# Side-chain swaps in a nanobody against a NIL domain protein

A glutamine on one of the target's helices lay within reach of all three binding loops of the starting nanobody. The target was a NIL domain-containing protein from Desulfurellales, possibly just one domain of it. All structures here were computed, and every change in binding is a prediction rather than a measurement.

Target sequence: MISKKIVLRFPKDIADKPLISDICKKYDLTFNIMKANIFPRKEGVLTLEISGEDKAFYKGIDYLKQNGVELTFVEESIKRNEEKCYHCGFCVAVCPTQALTINDRKTMRVDLYKDRCIACGYCVKVCPVKAMNLENEI

Starting nanobody: QVQLVESGGGLVQPGGSLRLSCVDSRSLVGNNQANWYRQAPGKERELVAALYIVGPTDYADSVKGRFTISRDNAKNTVYLQMRDLKPEDTAVYYCNLEDLILNEPGPWGQGTQVTVSS

Numbering runs sequentially along each chain, with no antibody scheme. The glutamine was target Q66, which shared its helix with K55, Y58, K59, D62 and Y63. Each variant was made from the best design so far, called the parent sequence, and compared with it.

## 1. N103W

Binder N103, in CDR3, only grazed target K26. Set against the parent sequence, the tryptophan variant was predicted to bind less well. It could not be placed reliably on the target. A large indole may have been a poor match for this charged edge of the site.

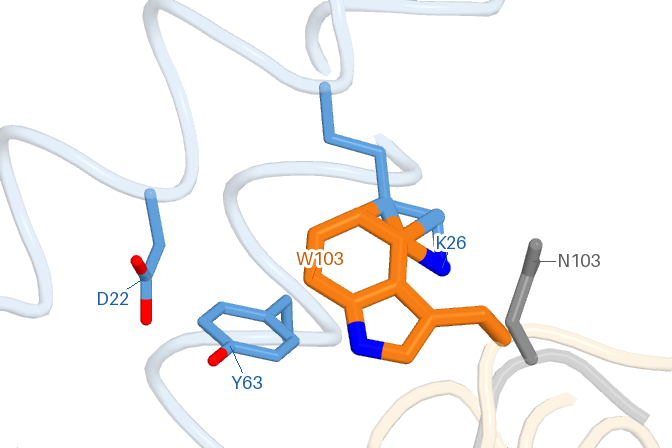
N103W near target D22, K26 and Y63, with the old side chain gray, the new one orange and target residues blue. Dashes in these pictures mark polar contacts in a single prediction; the text counts only contacts that most of the models share.

## 2. Y52Q, V54W, D58Y

In the binder's CDR2, Y52 rested against target Y58 and D62, V54 nestled among target I61, K65, L71 and F73, and D58 formed a salt bridge with target K55. All told, the variant bound more weakly in the prediction, and its position was uncertain. Losing a ring, crowding a hydrophobic patch or removing a charge pair could each have been responsible.

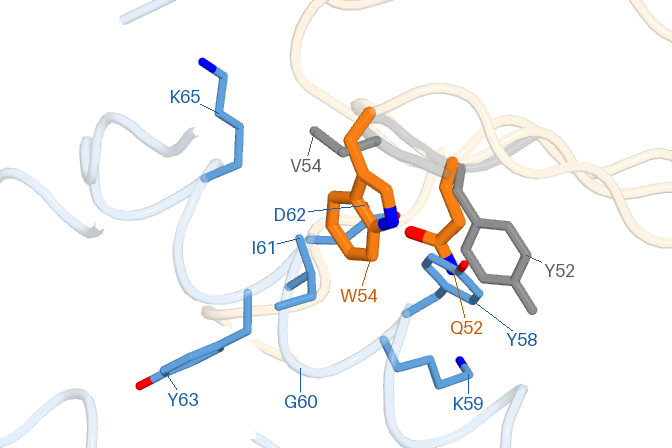
V54W and Y52Q laid onto the parent's pose, near target Y58, I61, D62 and K65.

## 3. Q33R

Binder Q33, in CDR1, lightly brushed target K59, D62 and Q66. I'd call Q33R a predicted loser for binding. No dependable pose emerged. Arginine might have paired with target D62, but its length and the positive charge of target K59 may have counted against it.

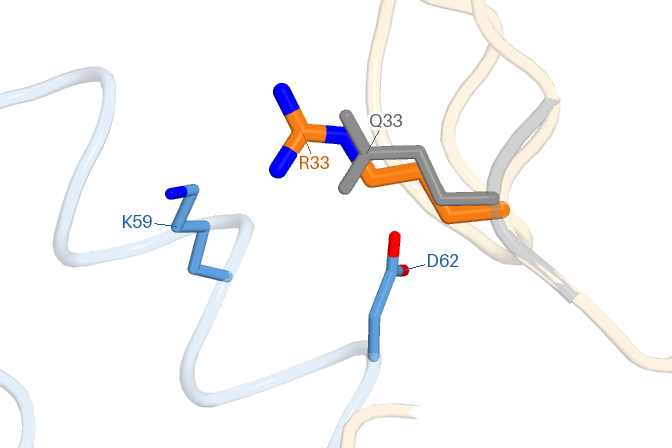
Q33R beside target K59 and D62.

## 4. D58E, L100I

Binder D58 paired with target K55, while binder L100 in CDR3 lay against target D62, Y63 and Q66. The variant's computed binding was inferior to the parent's, with no settled placement. Both swaps were conservative, but glutamate carries its charge farther out and isoleucine branches closer to the backbone. Either could have spoiled the fit.

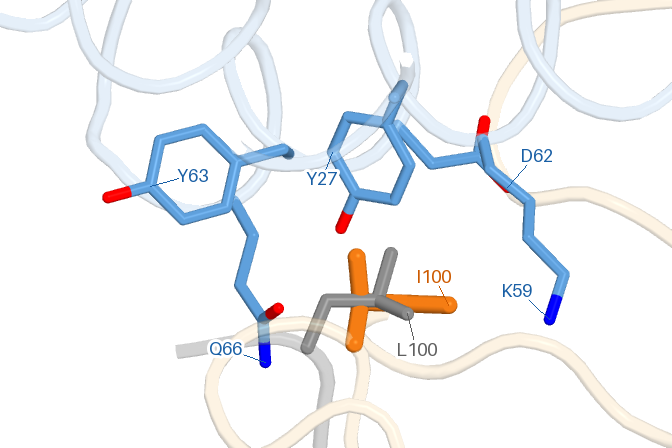
L100I among target Y27, K59, D62, Y63 and Q66.

## 5. L100Y, I101V

Binder L100 made a backbone hydrogen bond to target Q66 besides its packing, and binder I101 leaned on target Q66 and N67. Together, the swaps were expected to weaken binding. The pose was unreliable. A rigid ring may have fitted poorly at 100, or the shorter valine may have covered less of the helix.

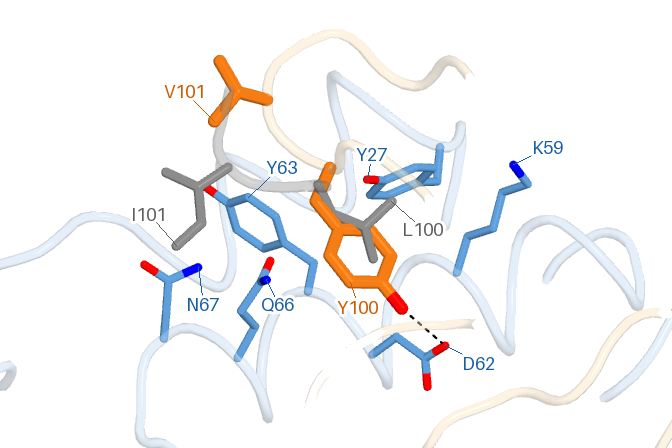
L100Y and I101V near target Y63, Q66 and N67.

## 6. N31S, Y52L, V54I

Binder N31 had a backbone hydrogen bond to target Q66, binder Y52 touched target Y58 and D62, and binder V54 sat by target I61, L71 and F73. I'd count this variant a loss for predicted binding. Its contacts could not be read with confidence. Leucine lacks a flat aromatic face and isoleucine needs more room than valine, though neither swap was isolated.

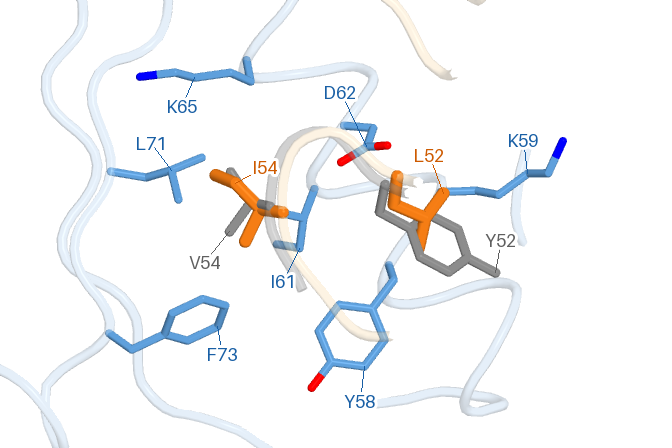
V54I and Y52L near target Y58, I61, D62, L71 and F73.

## 7. Y52K, N103W

Binder Y52 lay against target Y58 and D62, and binder N103 just reached target K26. Compared with the parent sequence, modelled binding was poorer, and no clear pose was found. N103W had already lost alone, so this said little about lysine at 52. The starting sequence remained the parent.

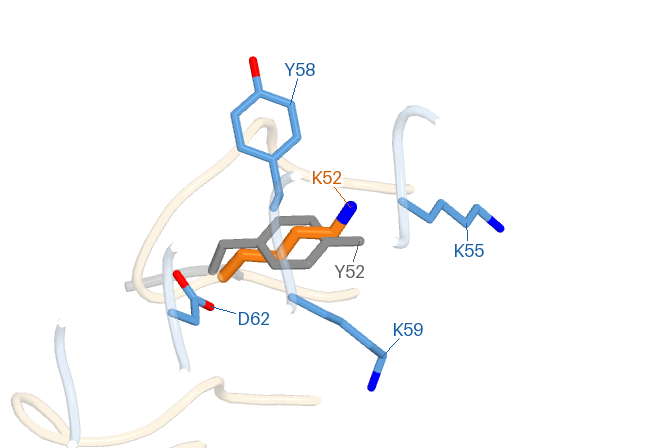
Y52K laid onto the parent's pose, near target K55, Y58, K59 and D62.

## 8. P56A, L100R, N103D

Binder P56 touched target Y58, binder L100 covered target D62, Y63 and Q66, and binder N103 grazed target K26. All told, the variant was predicted to bind more strongly, and it became the parent sequence.

Binder A56 kept the contact with target Y58, and binder D103 faintly touched target Y27. Binder R100 lay along target Y27, K59, D62 and Y63 and kept the backbone bond to Q66. Binder I101 gained a backbone bond to target Q66, while binder E98 lost its own, along with its salt bridge to target K59. Arginine's long, flexible chain may have packed well enough to offset the like charge of target K59, but credit could not be divided among the swaps.

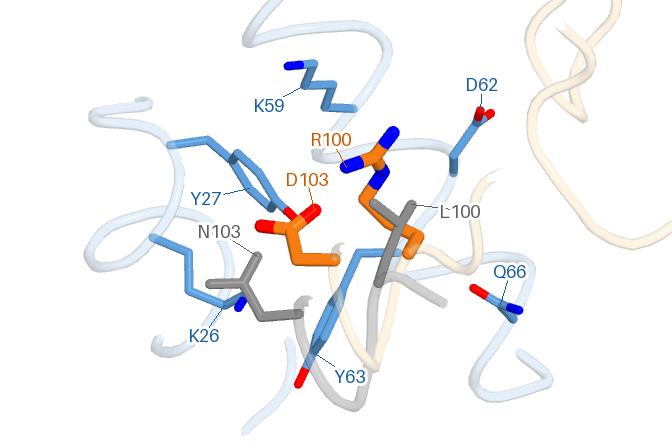
L100R and N103D near target K26, Y27, K59, D62 and Y63.

## 9. I53R, V54H, D99L

Binder I53 lay over target D62, K65 and Q66, and binder V54 touched target I61. Both made backbone hydrogen bonds to target D62, and binder D99 hydrogen-bonded to target Q66. I'd call this a heavy loser for predicted binding. The variant had no trustworthy pose. Larger polar residues at the CDR2 tip may have disrupted its close fit, and leucine could not offer aspartate's side-chain hydrogen bonding.

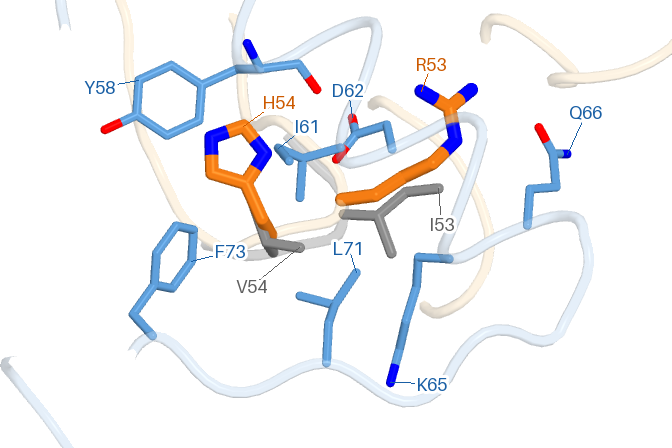
I53R and V54H laid onto the parent's pose, near target I61, D62, K65 and Q66.

## 10. Y52I, D58E, D99Y

Binder Y52 met target Y58 and D62, binder D58 paired with target K55, and binder D99 bonded to target Q66. Against the parent sequence, computed binding was far inferior, and the placement was unresolved. Loss of the ring at 52, a longer acid at 58 and added bulk at 99 were all plausible causes.

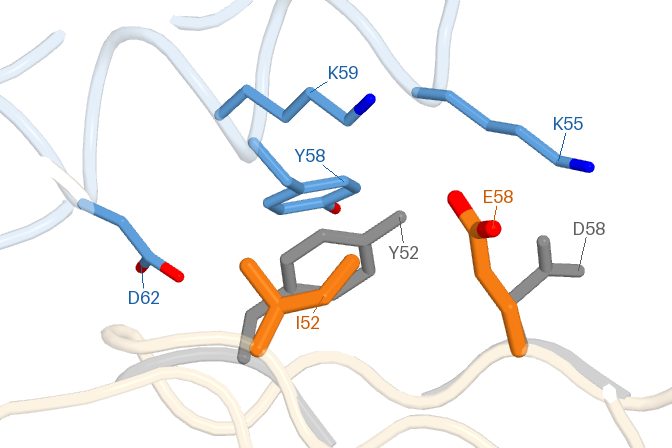
Y52I and D58E laid onto the parent's pose, near target K55, Y58 and D62.

## 11. Y52F, P105R

Binder Y52 rested on target Y58 and D62, whereas binder P105 in CDR3 had no lasting target contact. Overall, the variant bound more tightly in the prediction, and both swaps were carried forward.

Binder F52 kept those neighbours and added target K59. Binder R105 still made no consistent contact, but binder D103 gained a salt bridge with target K26. The ring at 52 apparently did not need its hydroxyl, although the gain could also have come from R105 shifting the loop.

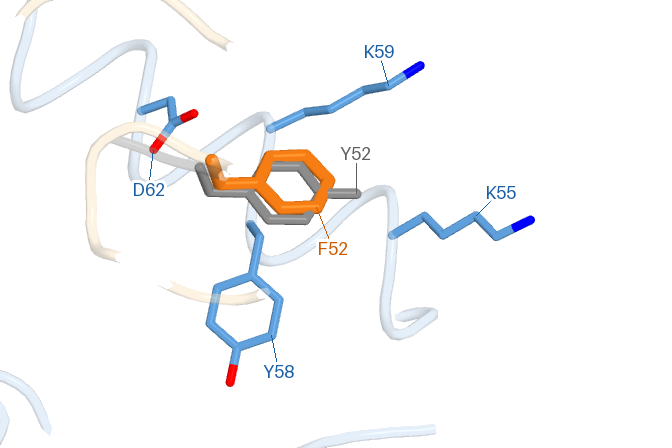
Y52F among target K55, Y58, K59 and D62.

## 12. D99S

Binder D99 by now only skimmed target Q66. I'd call D99S a loser for modelled binding, so aspartate stayed. Serine skimmed the same residue. Binder N32 gained a hydrogen bond to target Q66 and binder R100 settled against it, while binder I101 lost touch with target N67. These contacts did not clearly explain the loss; aspartate may have helped shape CDR3.

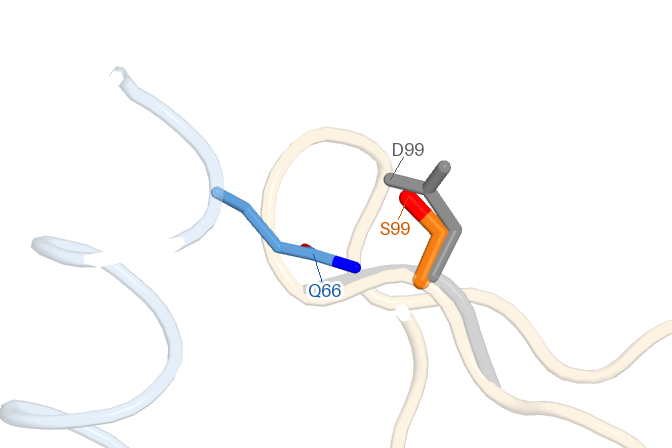
D99S beside target Q66.

## 13. Q33Y, A56R, D58S

Binder Q33 brushed target K59 and D62, binder A56 touched target Y58, and binder D58 lay against target K55 in a salt bridge. Set beside the parent sequence, the variant was predicted to bind much less well, and no pose was convincing. Removing an acid and adding an arginine near target K55 probably worsened the charge match, and tyrosine may have crowded position 33.

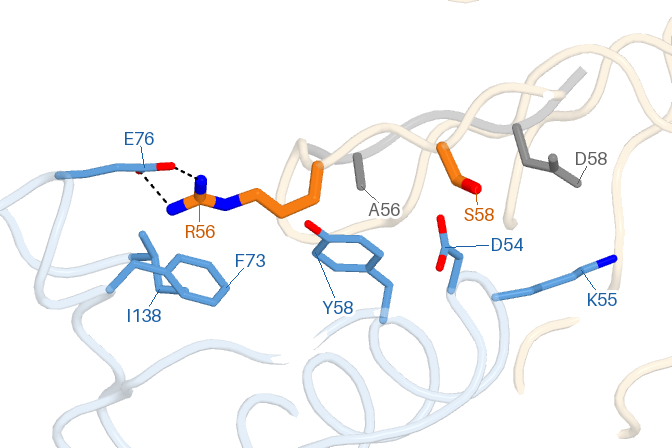
A56R and D58S near target D54, K55, Y58 and F73.

## 14. I53Y, D58R

Binder I53 covered target D62, K65 and Q66, and binder D58 paired with target K55. Taken together, the swaps weakened predicted binding sharply. The variant could not be positioned with any certainty. Arginine would have turned attraction to target K55 into repulsion, and tyrosine may have been too bulky against the helix.

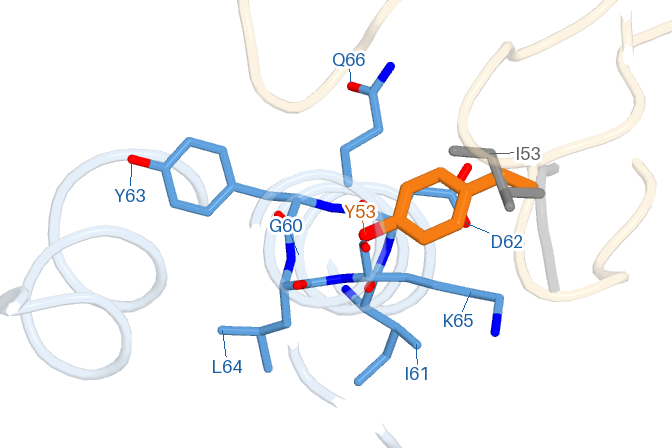
I53Y laid onto the parent's pose, near target D62, K65 and Q66.

## 15. Q33P

Binder Q33 made only glancing contact with target K59 and D62. I'd call Q33P a predicted winner for binding, and it was kept.

Binder P33 sat against target D62. Elsewhere in the binder, R100 gained a salt bridge to target D62, V54 reached target F73, and E98 regained its backbone bond to target Q66. Binder V54 and I101 lost their backbone bonds to target D62 and Q66, respectively. A compact, rigid residue may have steadied CDR1 and left room around the target's aspartate, consistent with the losses when arginine or tyrosine occupied this position.

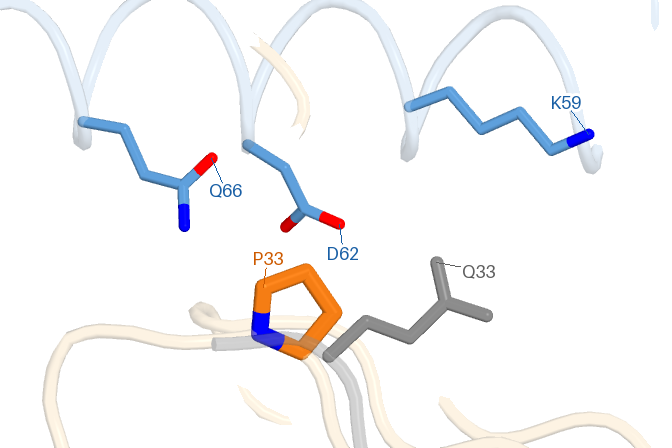
Q33P near target K59, D62 and Q66.

## The resulting design

The best design carried Q33P, Y52F, P56A, L100R, N103D and P105R. It was predicted to bind far better than the start, with moderate confidence in the modelled interface.

Final nanobody: QVQLVESGGGLVQPGGSLRLSCVDSRSLVGNNPANWYRQAPGKERELVAALFIVGATDYADSVKGRFTISRDNAKNTVYLQMRDLKPEDTAVYYCNLEDRILDERGPWGQGTQVTVSS

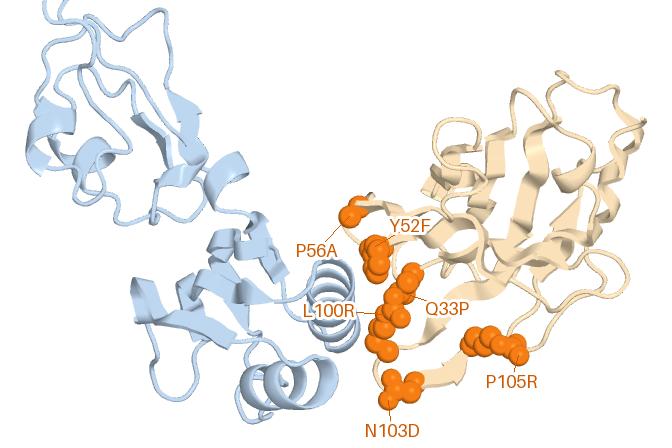
The whole final complex, with the target pale blue, the binder pale orange and side chains that differ from the start as orange spheres.

## What this target wants from a binder

The predictions favored a close fit along the helix bearing target Y58, D62 and Q66. In the binder's CDR1 and CDR2, that meant compact proline at 33, an aromatic ring at 52, modest aliphatic residues at 53 and 54, and a small side chain at 56. In CDR3, arginine at 100 reached target D62, and isoleucine at 101 covered target Y63, Q66 and N67. Binder positions 31, 53, 98 and 100 made backbone hydrogen bonds to the helix.

At the edges, the predictions favored aspartates at binder 58 and 103, facing target K55 and K26. Aspartate was also preferred at 99 despite its slight contact.

They disfavored arginine at 33, serine at 99 and tryptophan at 103, each tested alone. Variants that enlarged 53 or 54, removed the ring at 52 or replaced binder D58, even with glutamate, also always lost. Those swaps came only in combinations, so they are less certain things to avoid.